# A two-helix minibinder on a DUF1836 domain-containing protein

The binder covered a surface of the DUF1836 domain-containing protein made up of a long, largely hydrophobic helix face, a neighbouring loop and a histidine on a separate helix. All structures and effects reported here came from computation, and although plausible, they have not been checked by experiment.

Target sequence: MKKIARSLAGLHLPRYQELPQMGLYLEQTATYINEALAPLENVHLTSSMVSNYVKHDLIASPKKKLYSRQQIAELVFIAVSKNVLSLADLCEALKLQRSNYDTETAYNYMVDELENVLAYVFGFKGELTDVGHEHGEYEYGEYKTMLRNVIMTVSYKVYLDKYFAQFTGQEEE

Starting binder sequence: VAFTLRAIVEFVAEVEELLRELDDGDEDEEELRARALALLIDFYERLGRSDEEFFRRRRRRDRRSRRRRR

This is the structural model for those sequences.
């Protein structure tokens, strides 16, 4: 096992049912997401970024300043994907997700896929498998195909970031 | 629309090839690192240009909306 893989050993990302049921304020939302994604390094949101996503209609406005479980799930997808998708394509990806799946289904699939691909890329498993398929349906529809490509890119980006961090080894936080 | 998807496919293919070369050959590891860094730089420069255009278009629309609503 490579040295850079140790930081991801035992990685667990929260599933939709594990996300906060009570709404979170803006700062709490960013903190929650950043803590959940901390093992990925360089995958984080600022409160300003979250506000901008609302301002530019990527996600719905919070109600009474509280971000719901559904909004948190979409923000996790944005946090994961923003380093590899343009903002225009993030908008299109969210539209595609919403038109094909409810938020809980899409979110759990995304998290399962991310853990699956990271395990492959970092060498915890020898082959890349399908997530959530049970009876050999070949309905890699437009959404699942897009998501697999995004998650592969994210996972290789995470790998390269950790690979290069080995050699700078200095003020890196 | 098609930019990020195409860039993604190209990026993944290039990284997979580079990692394969690391495993197979005894190419100079420093040269392979330089190639990997160049891939990252090129990818993010292209992504950054796309995001700048996104914000420019949104700012123009916001100005029009404010004038209409005054």
């Amino acid at each position: 096992m490579k040295k850079i893989a140790r930081s991801l050993a035992g990685l667990h990302l929260p599933r939709y049912q594990e996300l906060p049921q009570m709404g979170l304020y803006l700062e709490q939302t960013a903190t929650y997401i950043n803590e959940a994604l901390a093992p990925l390094e360089n995958v984080h949101l600022t409160s300003s970024m979250v506000s901008n996503y609302v301002k530019h209609d990527l996600i719905a406005s919070p109600k009474k300043k509280l971000y719901s479980r559904q909004q948190i799930a979409e923000l996790v997808f944005i946090a994961v994907s923003k380093n590899v998708l343009s903002l225009a394509d993030l908008c299109e990806a969210l539209k595609l997700q919403r038109s094909n799946y409810d938020t809980e289904t899409a979110y759990n699939y995304m998290v399962d896929e991310l853990e699956n691909v990271l395990a492959y890329v970092f060498g915890f498993k020898g082959e890349l498998t399908d997530v959530g398929h049970e009876h050999g349906e070949y309905e890699y529809g437009e959404y699942k195909t897009m998501l697999r490509n995004v998650i592969m890119t994210v996972s290789y980006k995470v790998y390269l970031d950790k690979y290069f961090a080995q050699f700078t080894g200095q003020e890196e936080e | 629309v098609a930019f990020t998807l195409r860039a993604i496919v190209e990026f993944v293919a290039e990284v997979e090839e580079l990692l394969r070369e690391l495993d197979d050959g005894d190419e100079d590891e420093e040269e392979l690192r330089a190639r990997a860094l160049a891939l990252l730089i090129d990818f993010y420069e292209r992504l950054g240009r796309s995001d700048e255009e996104f914000f420019r278009r949104r700012r123009r629309r916001d100005r029009r909306s404010r004038r209409r609503r005054r």

Binder helix 1 ran along target residues Asn149 to Leu160. Helix 2 passed from target Phe164 across the Asn83–Leu85 loop to His56. Each mutant was built from, and compared with, the best design so far, called the incumbent. All changes were in the binder, and the contact partners named for them belong to the target.

## The Thr153 and His56 contacts

I8G/E16Q changed binder Ile8, which lay against Asn149 and Thr153, and Glu16, which hydrogen-bonded to Tyr156. The mutant came out ahead in the prediction and became the incumbent. Gly8 made a backbone hydrogen bond to Thr153, Gln16 kept the Tyr156 bond, and binder Leu5 reached Met146. Removing a side chain may have let the helices sit closer, though neither change was tested alone.

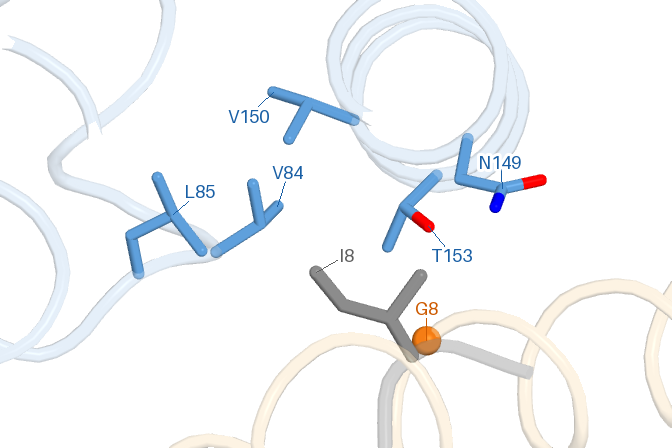
I8G near target Asn149, Val150 and Thr153, with the old side chain gray, the new one orange and target residues blue. Throughout, dashed lines are the polar contacts of just the one model drawn; the text follows the consensus of the predictions, so the two can differ.

F3S/F55E/R58Q replaced Phe3, which had no steady partner, Phe55, which rested on His56 and Leu87, and Arg58, which bonded to the His56 backbone. This was a better predicted binder, and all three changes were retained. Glu55 hydrogen-bonded to His56, Gln58 lay against it, and Ser3 grazed Asp89. A carboxylate can accept a hydrogen bond from histidine, which may have helped.

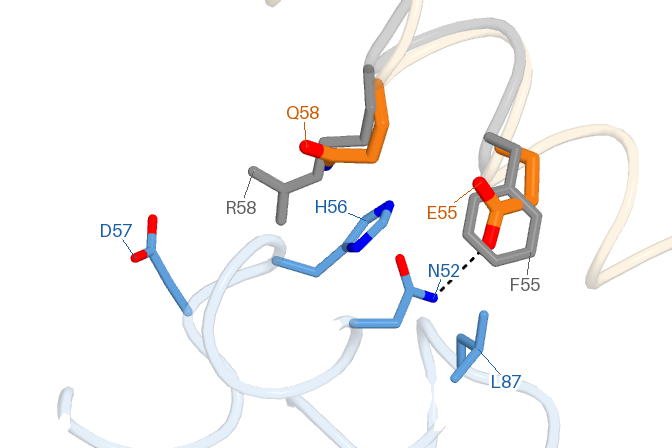
F55E and R58Q with target Asn52, His56, Asp57 and Leu87.

In A2S/L5V/R61Y, Ala2 had brushed Asp89, Leu5 had lain against Leu85, Met146 and Asn149, and Arg61 had lacked a stable contact. The set was predicted to be tolerated but brought no gain, so the incumbent stayed. Ser2 hydrogen-bonded to Asp89, the shorter Val5 only skimmed its neighbours, and Tyr61 found no partner. The new bond perhaps offset looser packing.

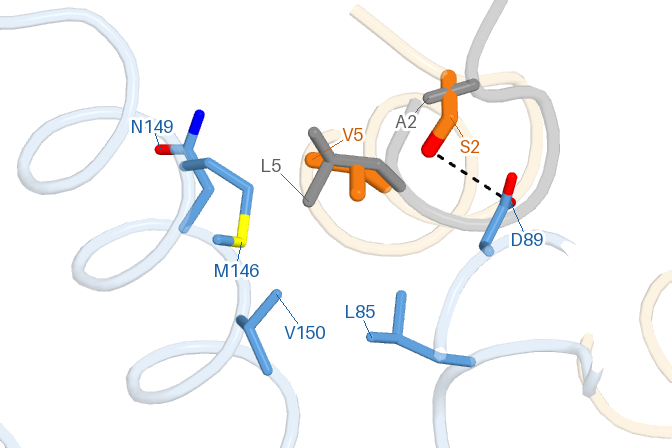
L5V and A2S with target Leu85, Asp89, Met146 and Asn149.

## The long target helix and its flanks

L5M/D23S/Y44I/E55D altered Leu5 again, together with Asp23, which formed a salt bridge with Lys2, Tyr44, hydrogen-bonded to Lys157, and Glu55, bonded to His56. It fell far behind in the prediction. The model could not place it reliably on the target. Ile44 could not hydrogen-bond to lysine, Ser23 lacked a charge and Asp55 had less reach, so several polar links may have failed together.

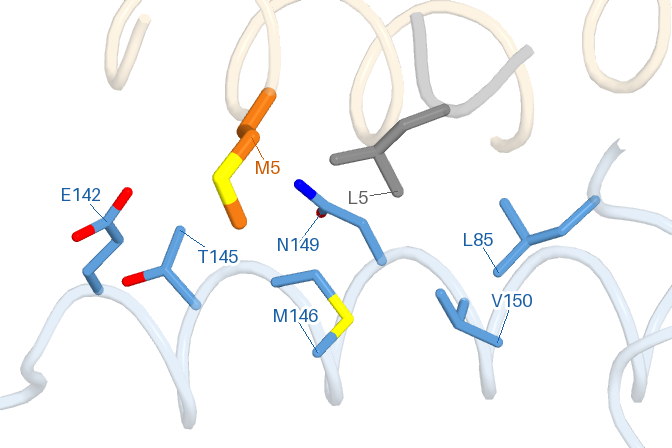
L5M, superimposed on the incumbent's pose, near target Leu85, Met146 and Asn149.

Binder Phe11 sat against Tyr156, Lys157 and Leu160, Phe54 against His56, Leu87 and Ala88, and Glu55 at His56. Changing them in F11Y/F54M/E55M was predicted to be severely damaging. No convincing binding mode emerged. A hydroxyl at position 11 may have been hard to bury, but the mutant also gave up a ring and a carboxylate beside His56.

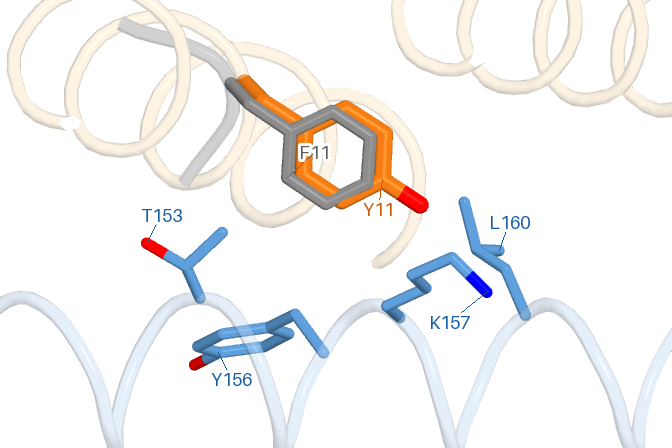
F11Y with target Thr153, Tyr156, Lys157 and Leu160.

L5I/V12Q/V15L involved Leu5 (on Leu85, Met146 and Asn149), Val12 (on Met152, Thr153 and Tyr156) and Val15 (on Tyr156 and Leu160). The result was a much poorer predicted binder. Ile5 kept only Leu85, Gln12 lost Thr153, and although Leu15 retained its partners, binder Phe11 lost Tyr156 and Leu160. Larger side chains at 12 and 15 may have disturbed a close fit.

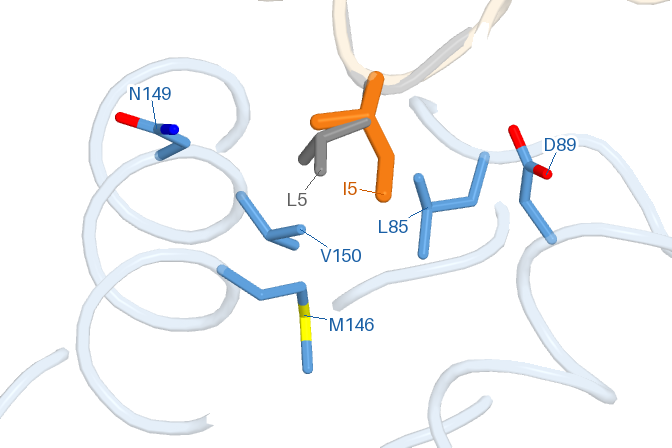
L5I with target Leu85, Met146, Asn149 and Val150.

R33L/A36F/E55L/Q58H changed Arg33, which lay across Tyr163, Phe164 and Phe167, Ala36, which touched Phe164, and Glu55 and Gln58, both at His56. The prediction put it far behind the incumbent. Leu33 and His58 kept the old partners, Phe36 added Leu160 and Tyr163, and Leu55 met Leu87 instead of bonding to His56. That lost bond or crowding by Phe36 may have contributed, but the contacts did not explain so large a drop.

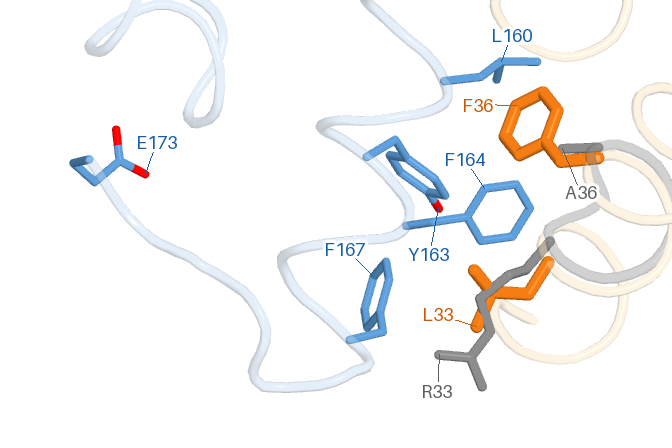
R33L and A36F with target Leu160, Tyr163, Phe164 and Phe167.

F11E/D51A/Q58Y substituted Phe11 in its site by Tyr156, Lys157 and Leu160, Asp51, which bonded to the Leu87 backbone, and Gln58, beside His56. These changes were predicted to be very damaging. The complex had no dependable arrangement. Glu11 would have brought a charge into a largely nonpolar site, and Ala51 had no side-chain hydrogen-bond acceptor, so either could have been responsible.

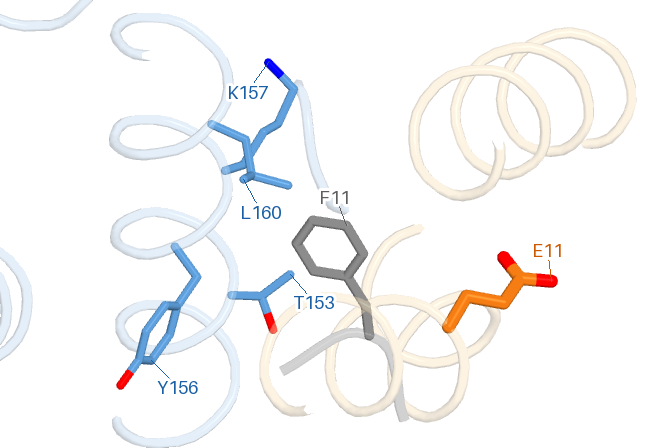
F11E, overlaid on the incumbent's pose, with target Thr153, Tyr156, Lys157 and Leu160.

## The Val84 loop and Lys157

In V12A/R33E/L47W/E55R, the outgoing residues were Val12 (on Met152, Thr153 and Tyr156), Arg33 (on Tyr163, Phe164 and Phe167), Leu47 (on Val84 and Leu85) and Glu55 (bonded to His56). The mutant came out behind in the prediction. Glu33 bonded to Tyr163 and Trp47 to the Lys82 backbone, but Ala12 kept only Tyr156, Arg55 had no steady partner, and binder Thr4 lost its backbone-mediated bonds with Ser86 and Asp89. The losses apparently outweighed the gains, and the bulky tryptophan may have shifted the binder along the loop.

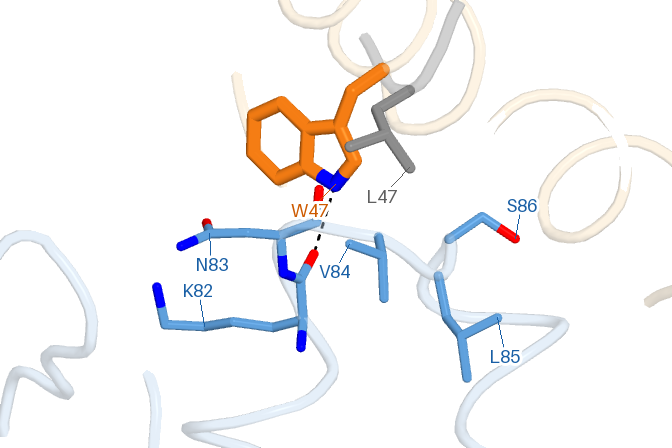
L47W with target residues Lys82 to Ser86.

L19Q/L47I exchanged Leu19, which rested on Tyr156 and Tyr159, and Leu47, on Val84 and Leu85. Predicted binding was essentially unchanged, and the pair was not kept. Gln19 traded Tyr156 for a hydrogen bond to the Val121 backbone, while Ile47 preserved both loop contacts. A polar residue thus seemed acceptable at 19, perhaps because it found a partner.

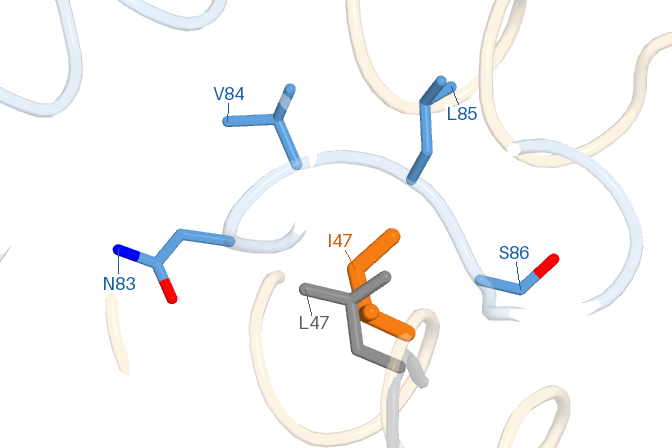
L47I with target Asn83, Val84, Leu85 and Ser86.

A2P/A36L/Y44E replaced Ala2, in slight contact with Asp89, Ala36, against Phe164, and Tyr44, hydrogen-bonded to Lys157. The combination was predicted to be advantageous and became the incumbent. Pro2 settled against Asp89, Leu36 reached both Leu160 and Phe164, and Glu44 formed a salt bridge with Lys157, despite the like charge of nearby Asp161. Charge pairing and fuller hydrophobic packing probably helped, but their shares could not be separated.

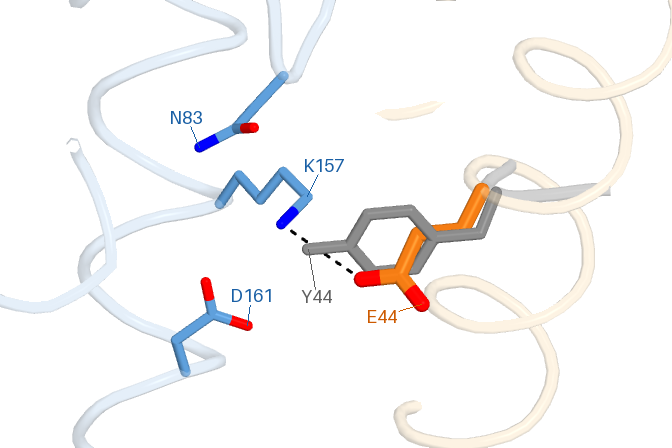
Y44E with target Asn83, Lys157 and Asp161.

Binder Pro2 touched Asp89, and Phe43 spanned Val84 and Thr153. Their replacement in P2I/F43H gave a poorer predicted binder. Ile2 added Ala93, but His43 lost Thr153, binder Phe11 lost Lys157, and binder Thr4 lost its bond to the Ser86 backbone. The smaller, more polar histidine probably filled the space between loop and helix less well.

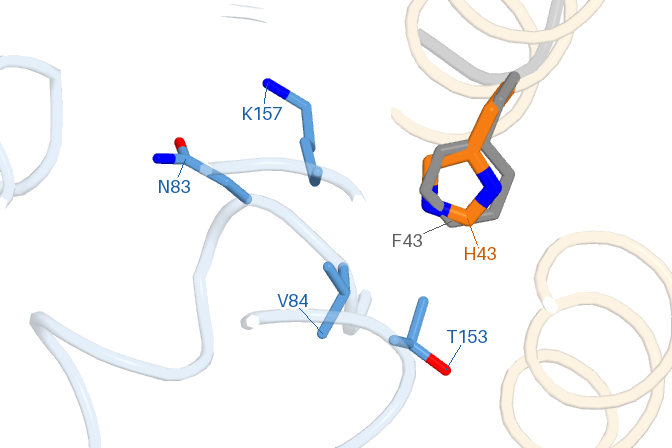
F43H with target Asn83, Val84, Thr153 and Lys157.

## The Leu87 side, the Tyr156 face and the periphery

L5M/F54W changed Leu5, against Leu85, Met146 and Asn149, and Phe54, against Leu87 and Ala88. It came out level in the prediction, leaving the incumbent in place. Met5 lay on Met146 and Val150, and Trp54 extended to target His56 and Leu58. Both sites appeared to accept another large hydrophobic residue, which also suggested that L5M alone had not caused the earlier loss of a reliable pose.

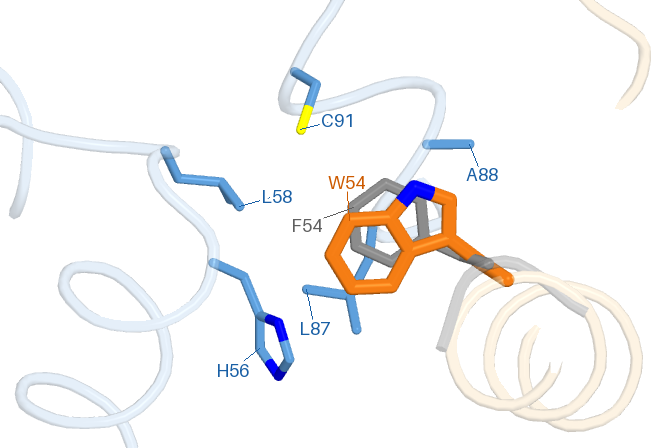
F54W with target His56, Leu58, Leu87, Ala88 and Cys91.

V9I/L47V/D51N/R66P altered Val9 (on Asn149), Leu47 (along Asn83 to Ser86), Asp51 (bonded to the Leu87 backbone) and Arg66 (without a steady partner). The mutant came out ahead in the prediction, and all four changes were carried forward. Ile9 stayed on Asn149, Val47 touched only Val84, Asn51 kept the backbone bond and met Ser86, and Pro66 remained unengaged. A smaller residue at 47 may have eased the fit against the loop, although the contacts gave no clear explanation.

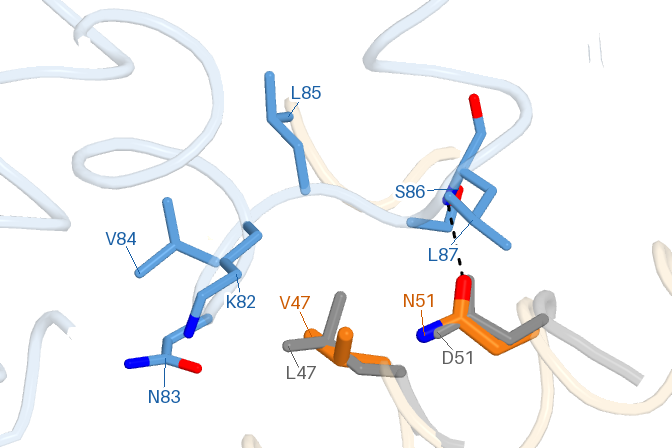
L47V and D51N with target residues Lys82 to Leu87.

F11D/V12S replaced the adjacent Phe11 and Val12, which together covered Met152, Thr153, Tyr156, Lys157 and Leu160. It was a far poorer predicted binder. The model no longer settled on a trustworthy complex. Short polar side chains probably left this patch poorly covered and imposed a cost for shedding water.

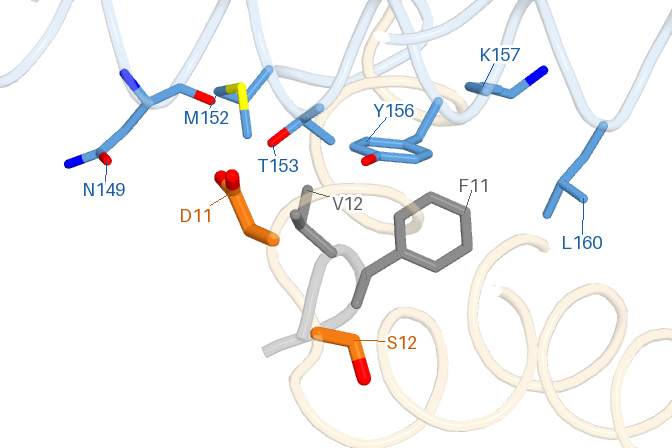
F11D and V12S, superimposed on the incumbent's pose, with target Met152, Thr153, Tyr156, Lys157 and Leu160.

A38R/R64L changed two helix 2 residues with no lasting contact with the target. The pair was predicted to be neutral and was not adopted. Neither new side chain engaged the target, which presumably explained the lack of effect.

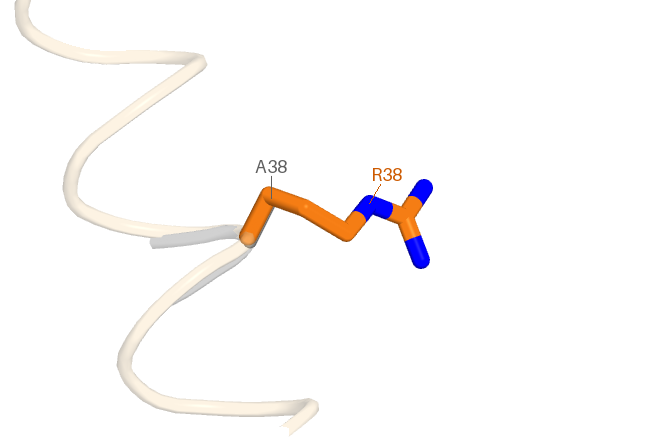
A38R, with no target residue near enough to be drawn.

V15E/E44L/S50N substituted Val15, against Tyr156 and Leu160, Glu44, paired with Lys157, and Ser50, which grazed Ser86. The prediction left it far behind. No credible docked position was found. Placing a charge on a hydrophobic patch while removing the partner of Lys157 probably mismatched both sites.

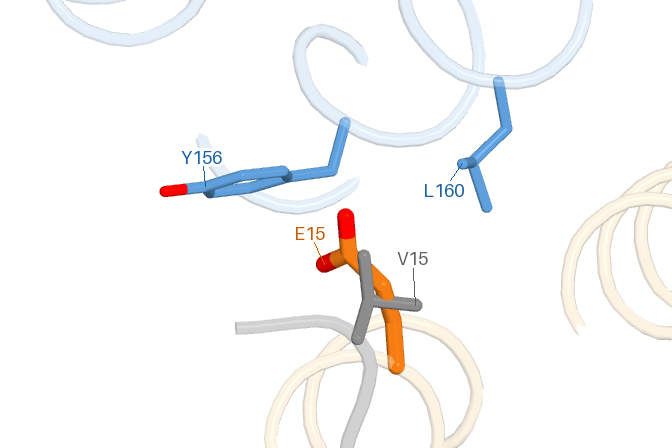
V15E, overlaid on the incumbent's pose, with target Tyr156 and Leu160.

## The interface as a whole

The best design combined I8G/E16Q, F3S/F55E/R58Q, A2P/A36L/Y44E and V9I/L47V/D51N/R66P. It was a far better predicted binder than the starting design, with a confidently modelled interface.

Final binder sequence: VPSTLRAGIEFVAEVQELLRELDDGDEDEEELRARLLALLIDFEERVGRSNEEFERRQRRRDRRSPRRRR

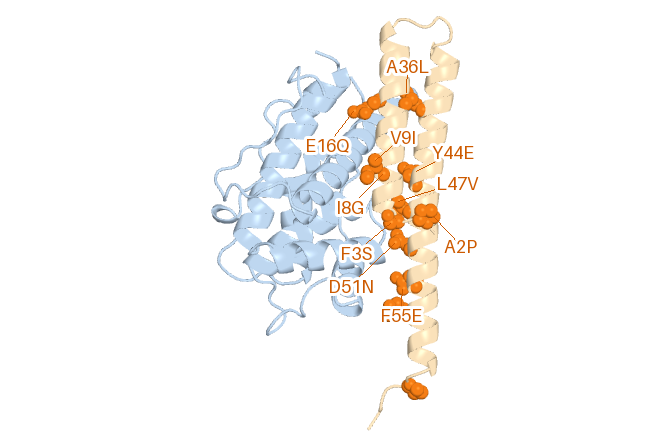
The final complex, with the target pale blue, the binder pale orange and side chains that differ from the start as orange spheres.

Because changes came in groups, the preferences at single positions remained inferences. The predictions favored a close hydrophobic fit along the long target helix, with binder Phe11, Val12 and Val15 covering Met152 to Leu160, and Gly8 beside Thr153. Binder Leu36, Leu37 and Leu40 covered target Phe164, while Phe43 and a compact aliphatic residue at 47 met target Val84. Binder positions 5 and 54 were more permissive, accepting leucine or methionine and phenylalanine or tryptophan, respectively.

Around this core, the predictions favored polar side chains with specific target partners: Thr4 at Ser86 and Asp89, Gln16 at Tyr156, Glu44 at Lys157, Asn51 at the Leu87 backbone and Glu55 at His56. They argued against more polar residues at binder positions 11, 12, 15 and 43, aliphatic residues at 44, tryptophan at 47, and giving up the glutamate at 55.